The target is a thioesterase domain-containing protein from Sphingomonadales.

Target sequence: MTEMLELPAYARSLGITICDEEAGMPVVSVDFGPNVEGRPAHFHGGATAGLLETAGYAALHAALTAAGRDPLLKPINITVQYLAAGKSRASFAVGRITRLGRRNANVTVEAWQDDRNRPIATAVMNILMV

Starting nanobody, numbered sequentially along the chain: EVQLVESGGGLVQPGGSLRLSCTTSTSIFHRMRMGWYRQAPGKQRELVASIAPTGRLEYADSMKGRFTISRDNARNTVFLEMNNLTTEDTAVYYCNARLFISIGLAEDYWGQGTQVTVSS

Structure prediction before any mutation:
Amino acid sequence: MTEMLELPAYARSLGITICDEEAGMPVVSVDFGPNVEGRPAHFHGGATAGLLETAGYAALHAALTAAGRDPLLKPINITVQYLAAGKSRASFAVGRITRLGRRNANVTVEAWQDDRNRPIATAVMNILMV
Amino acid sequence: EVQLVESGGGLVQPGGSLRLSCTTSTSIFHRMRMGWYRQAPGKQRELVASIAPTGRLEYADSMKGRFTISRDNARNTVFLEMNNLTTEDTAVYYCNARLFISIGLAEDYWGQGTQVTVSS
Repeated sequence: MTEMLELPAYARSLGITICDEEAGMPVVSVDFGPNVEGRPAHFHGGATAGLLETAGYAALHAALTAAGRDPLLKPINITVQYLAAGKSRASFAVGRITRLGRRNANVTVEAWQDDRNRPIATAVMNILMV
Repeated sequence: EVQLVESGGGLVQPGGSLRLSCTTSTSIFHRMRMGWYRQAPGKQRELVASIAPTGRLEYADSMKGRFTISRDNARNTVFLEMNNLTTEDTAVYYCNARLFISIGLAEDYWGQGTQVTVSS
């Protein structure tokens, strides 16, 4: 039984994979290519947002599994800040649980390329758990 | 599927240096956390160093400053530079590739090992 542990079909369609763990949270990656290109040689903002969202849900799933919980997840919102252009190389992202309540979770997410300490984008996600 | 080939082991005098290499033909090398482990006779296999696709490094405390891991994604190769070797470094060194399959699940692939012997 692997459905809960797999990345969503949409994330896989972008070429997003898990490549590492950071403080117990999955680190996801996506290679640069035509499927994620916006302006020439740059990541599309929507693809960057997709990477961020994927990392955020992966972090929440990991935390829920560790807590022995399996609720149905529904998005409330995602707020993305674009900080720098995504260049033609791999992008990475990792989420961090800022709140794990009974019915709501708050997750922060960072995306980067060359420098883990200089994100190209960030997100805050609010997720309903039923 | 993923096959790892180590090279560069051998006999070296104390204080000497060796460079280990591990190569694979898989198209997914760039997605994997690559690492080096070692096992001395009568001991358990232990991490020496690993390097993530992100470039993040991990070293066992005892190897800090003497050993350097690096990777060349274009050549599907991971390296371990070992300096200032002592007899305590004598072991079989194994290349490891870790492929994360899903959240909380990874597969490990291992090479056959290469012997490093530090002896006068």

All structures and binding outcomes here are predictions, with no laboratory measurement behind them.

The first variant swaps Phe100Leu in the binder's CDR3, where phenylalanine lies along a target strand from Ile18 to Glu21. Predicted binding is sharply reduced. Leucine keeps Ile18, Cys19 and Asp20 but misses Glu21. Nearby, the binder's Ile103 loses its backbone hydrogen bond with target Leu5 and its packing against Leu5 and Ala58. The broad ring may both cover the strand and hold CDR3 in position.

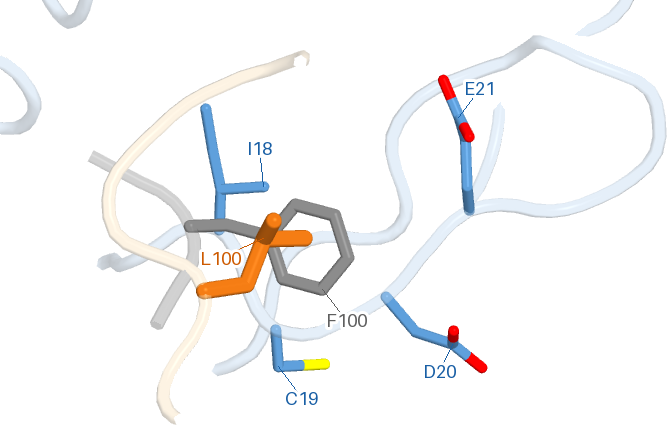
Phe100Leu beside target Ile18 to Glu21, with the old side chain gray, the new one orange and target residues blue. Each close-up shows one of several predicted models, with close polar atoms joined by dashes; only those that persist from model to model count as bonds in the text.

Arg56Gly changes a CDR2 arginine that forms a salt bridge with target Asp20 and a hydrogen bond to the backbone of Glu21. The calculation strongly disfavors it. No reliable bound arrangement emerges, probably because glycine has no side chain to supply either interaction.

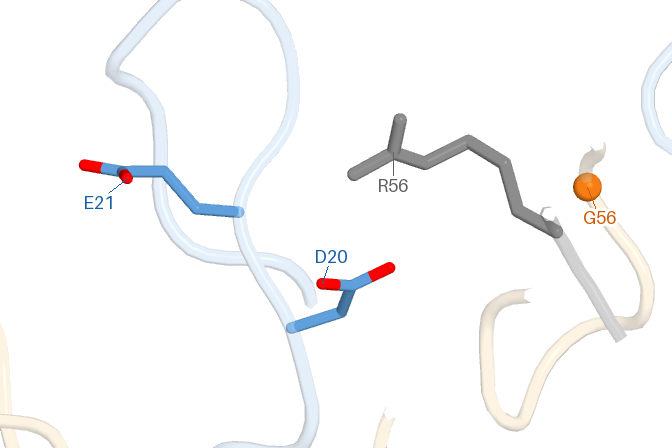
Arg56Gly with target Asp20 and Glu21.

In CDR1, His30Arg replaces a histidine hydrogen-bonded to target Asp31. Predicted binding is essentially unchanged, and the parent stays. Arginine makes a salt bridge with the same aspartate, so one polar link seems to substitute for another without a net gain.

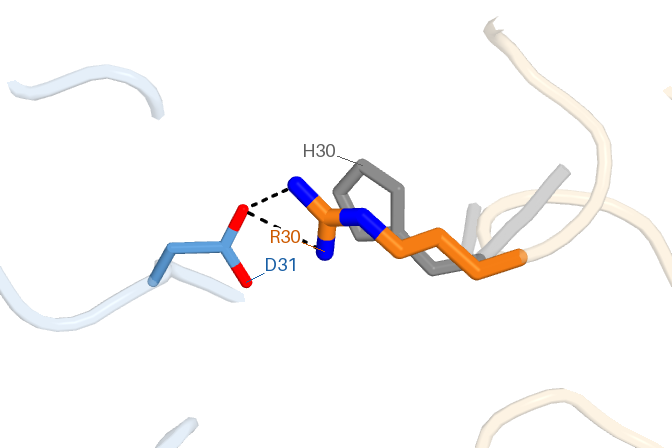
His30Arg with target Asp31.

Arg56Glu returns to the arginine that engages target Asp20 and Glu21. This variant is far less likely to bind, by the model, and cannot be placed on the target with confidence. Glutamate would bring negative charge toward an acidic patch, and it cannot donate a hydrogen bond to the backbone.

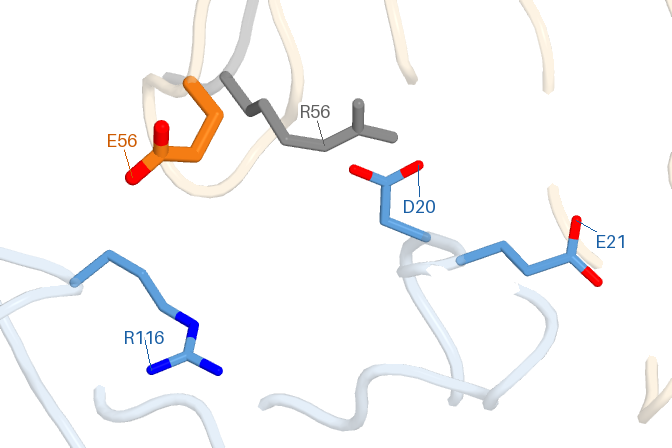
Arg56Glu with target Asp20, Glu21 and Arg116.

Arg56Phe puts an aromatic ring in place of that same partner of Asp20 and Glu21. The modelled interaction gets much weaker, again without a dependable placement. Since small, acidic and bulky replacements all fare badly, arginine's positive charge and hydrogen bonding probably matter more than the space it fills.

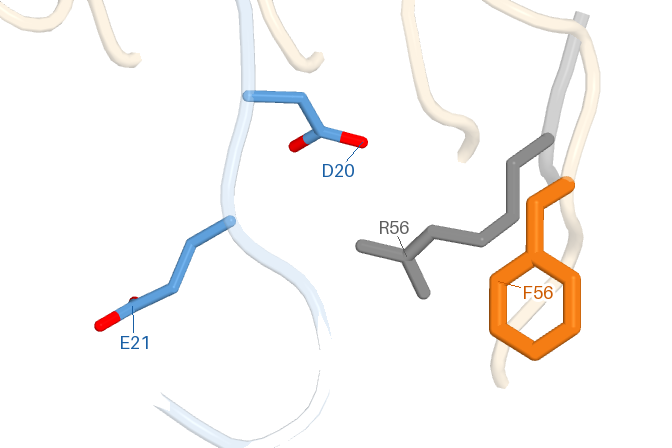
Arg56Phe with target Asp20 and Glu21.

Ser102Gly removes a CDR3 side chain that rests against Leu5, in a loop near the target's N-terminus. Predicted binding is improved, and this variant becomes the parent. Glycine only grazes target Met4, Leu5 and Ile18, while the binder's Thr54 gains contact with target Trp112. With so little direct contact, the benefit may come from glycine's small size and backbone freedom, which could let CDR3 settle more comfortably.

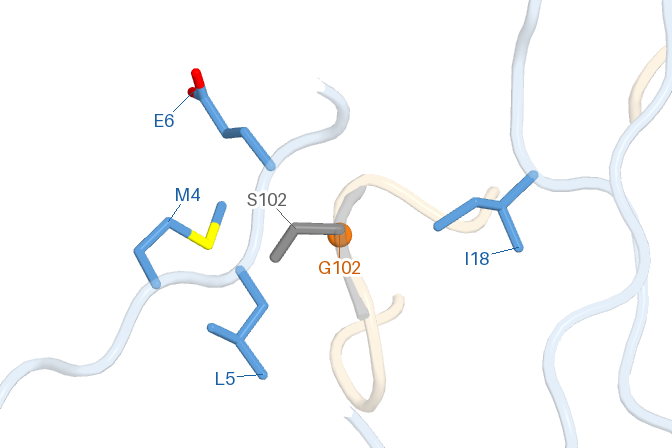
Ser102Gly with target Met4, Leu5, Glu6 and Ile18.

The next variant pairs Phe100Leu with Leu105Ile, both in CDR3. In the parent, Phe100 covers target Ile18 to Glu21 and Leu105 touches Met4. The pair is heavily disfavored by the calculation. Leu100 misses Glu21, and Ile105 contacts Leu5 instead of Met4. The Thr54 contact with Trp112 disappears, as does Ile103's backbone bond to Leu5. The earlier result suggests that Leu100 could explain the drop, leaving the effect of Ile105 unknown.

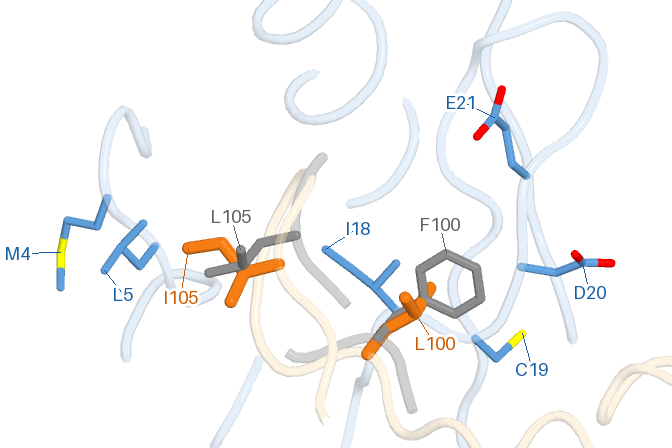
Phe100Leu and Leu105Ile with target Met4, Leu5 and Ile18 to Glu21.

Phe100Leu now appears alone in the Gly102 parent, again replacing the ring along target Ile18 to Glu21. Predicted binding falls steeply. Besides the Glu21 contact, the binder loses Arg31's contact with Thr17, and Ile103 loses Ala58 and its backbone bond to Leu5. That bond vanishes in every Leu100 variant, which suggests that position 100 supports the rest of the loop.

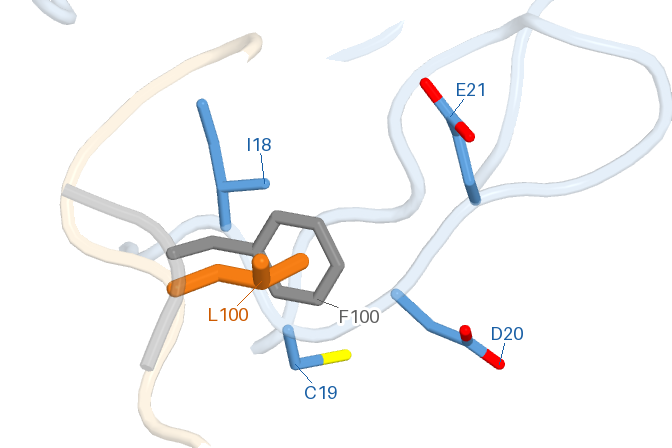
Phe100Leu with target Ile18, Cys19, Asp20 and Glu21.

Gly102Asp adds an acidic side chain where glycine lightly brushes target Met4, Leu5 and Ile18. The modelled interaction becomes far weaker. Aspartate contacts Leu5 and Glu6 and hydrogen-bonds to the Glu6 backbone, but the binder's neighboring Ile103 loses its backbone bond to Leu5. The new contacts may come at the cost of the loop's alignment, and a negative charge beside Glu6 could add repulsion.

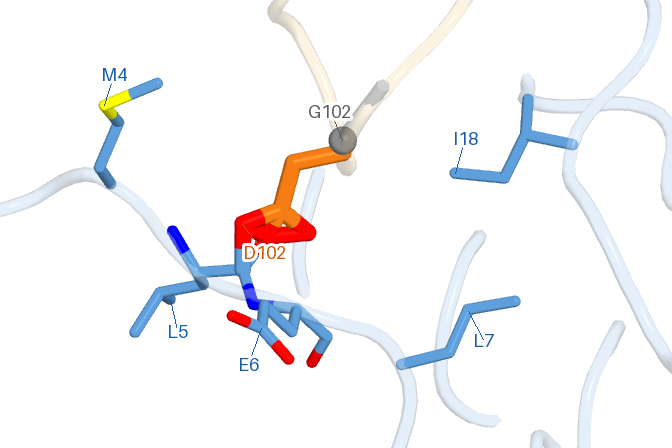
Gly102Asp with target Met4, Leu5, Glu6, Leu7 and Ile18.

Thr54Gly and Gly102Leu come together. Thr54, in CDR2, sits against target Phe92 and Trp112, while Gly102 skims Met4, Leu5 and Ile18. By the model, the variant is much less likely to bind, and its position on the target is uncertain. Removing threonine may cost packing against the aromatic rings, and leucine may crowd CDR3, but the effects cannot be separated.

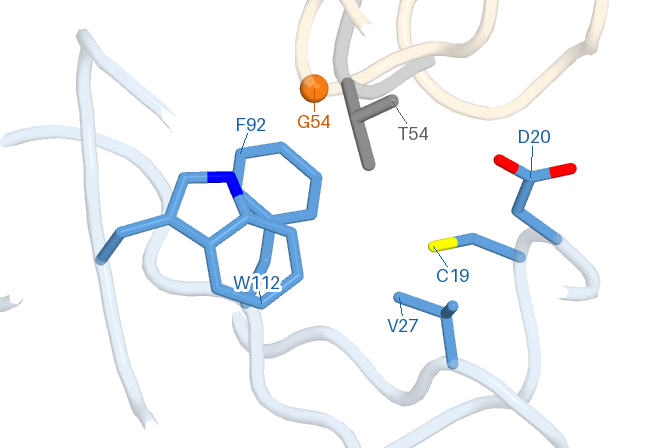
Thr54Gly with target Cys19, Asp20, Val27, Phe92 and Trp112.

Another variant combines Pro53Ala with Ile103Phe. Pro53, in CDR2, touches target Cys19. Ile103 makes its backbone bond to Leu5 and nestles among Leu5, Pro26 and the helix residues Ala58, His61 and Ala62. Predicted binding is reduced, so the parent stays. Ala53 keeps Cys19, and Phe103 adds Met4, Leu7 and Ile18 but gives up Ala62 and the backbone bond. The binder's Leu105 gains Leu5, while its Ala52 loses Asp20. The ring may be too bulky to preserve the backbone pairing, although losing proline's rigidity could also contribute.

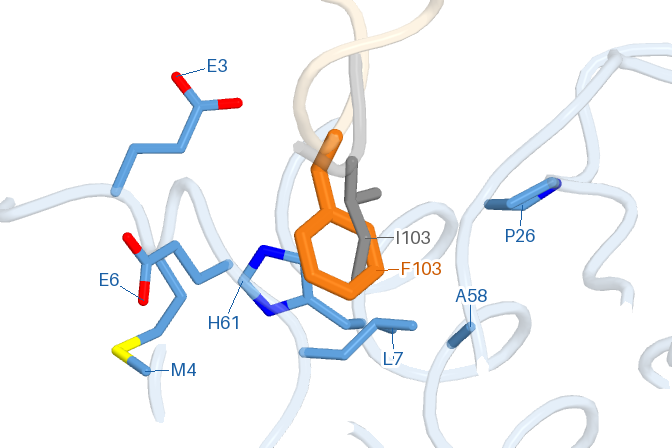
Ile103Phe with target Met4, Leu7, Pro26, Ala58 and His61.

Gly55Leu and Phe100Trp change a CDR2 glycine with no consistent target contact and the ring lying along Ile18 to Glu21. The calculation favors this variant, and both swaps pass into the new parent. Tryptophan keeps the strand contacts and adds a hydrogen bond to Glu21, while Ile103 loses contact with Pro26. Leu55 still makes no lasting contact. An aromatic surface with a hydrogen-bond donor plausibly suits this strand, but neither swap is tested alone, so the credit belongs to the pair.

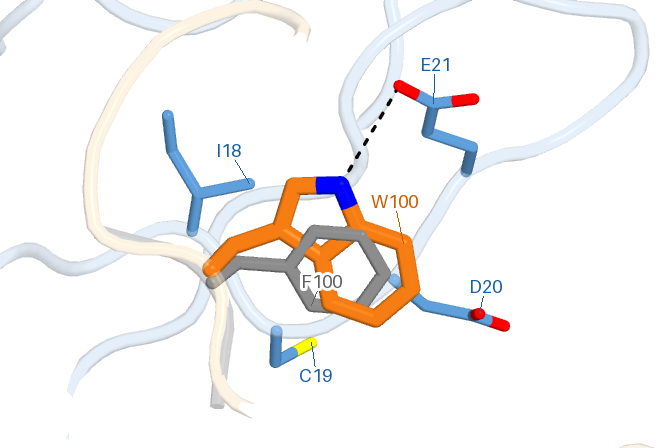
Phe100Trp with target Ile18, Cys19, Asp20 and Glu21.

Ile103Gly and Gly104Asn alter adjacent CDR3 residues. Ile103 bonds to the Leu5 backbone and leans on the target helix at Ala58, His61 and Ala62, while Gly104 just reaches Glu21. Predicted binding drops greatly, and no trustworthy complex results. Losing the hydrophobic side chain is a likely cause, though asparagine may also restrict a turn that needs glycine.

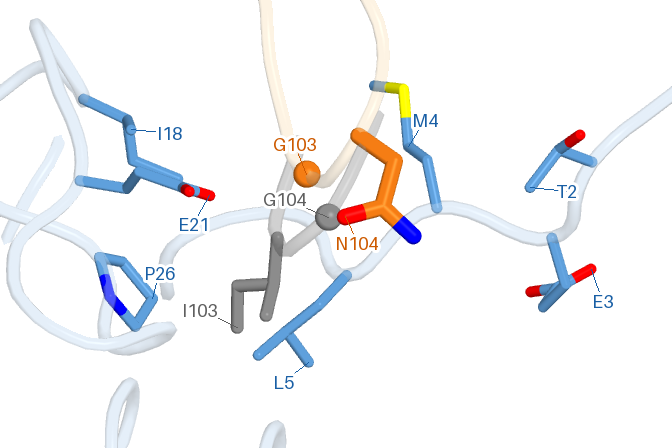
Ile103Gly and Gly104Asn with target Met4, Leu5, Ile18, Glu21 and Pro26.

Trp100Lys replaces the ring that covers target Ile18 to Glu21 and hydrogen-bonds to Glu21. It is strongly disfavored by the calculation, which finds no convincing placement. A positive charge might seem suited to Asp20 and Glu21, but a thin, flexible chain probably cannot replace a flat aromatic surface, in keeping with the leucine results.

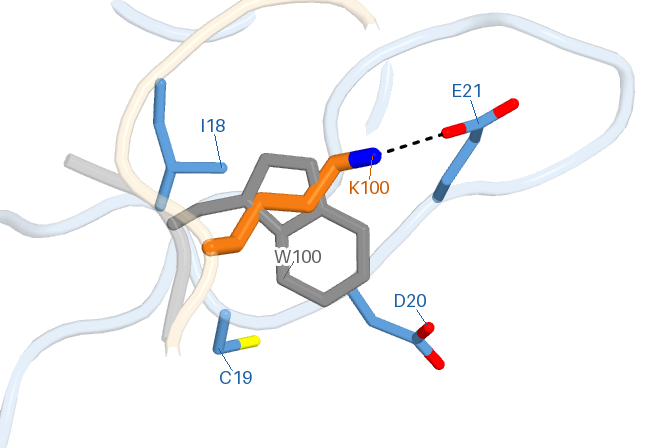
Trp100Lys with target Ile18, Cys19, Asp20 and Glu21.

Arg33Lys changes a CDR1 arginine that forms a salt bridge with target Asp20. The modelled interaction gets stronger, and the swap is kept. Lysine preserves the salt bridge and also packs against Asp20, while the binder's Leu105 picks up contact with Met4. Its slimmer tip may fit better at an aspartate that Ala52, Arg56 and Trp100 also approach.

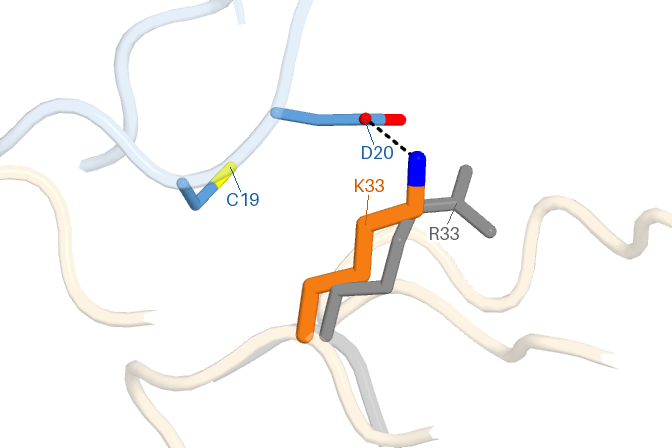
Arg33Lys with target Cys19 and Asp20.

This variant is the best overall. It carries Arg33Lys, Gly55Leu, Phe100Trp and Ser102Gly, has a confidently modelled interface, and is predicted to bind far better than the starting nanobody.

Final sequence: EVQLVESGGGLVQPGGSLRLSCTTSTSIFHRMKMGWYRQAPGKQRELVASIAPTLRLEYADSMKGRFTISRDNARNTVFLEMNNLTTEDTAVYYCNARLWIGIGLAEDYWGQGTQVTVSS

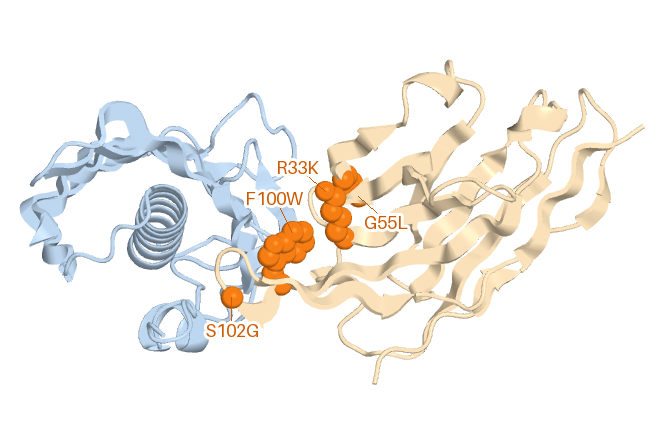
The final complex, with the target pale blue, the binder pale orange and side chains that differ from the start as orange spheres.

The predictions favor a binder that meets the target's Ile18 to Glu21 strand with both positive charge and an aromatic ring. Around Asp20, they prefer lysine at binder position 33 and arginine at 56, where glycine, glutamate and phenylalanine all greatly reduce predicted binding. Position 100 calls for a ring rather than leucine or lysine. The best design has tryptophan there, accompanied by Leu55, whose own contribution is unresolved.

The predictions also favor a CDR3 that holds Ile103 against the target helix, with its backbone bonded to Leu5. Glycine is the preferred neighbor at 102, and aspartate is one to avoid. Ile103 and Thr54 are sensible to retain, although they are changed only in paired swaps, while position 30 accepts histidine or arginine opposite target Asp31. Above all, the calculation disfavors swaps that break the backbone bond to Leu5, even when they add contacts elsewhere.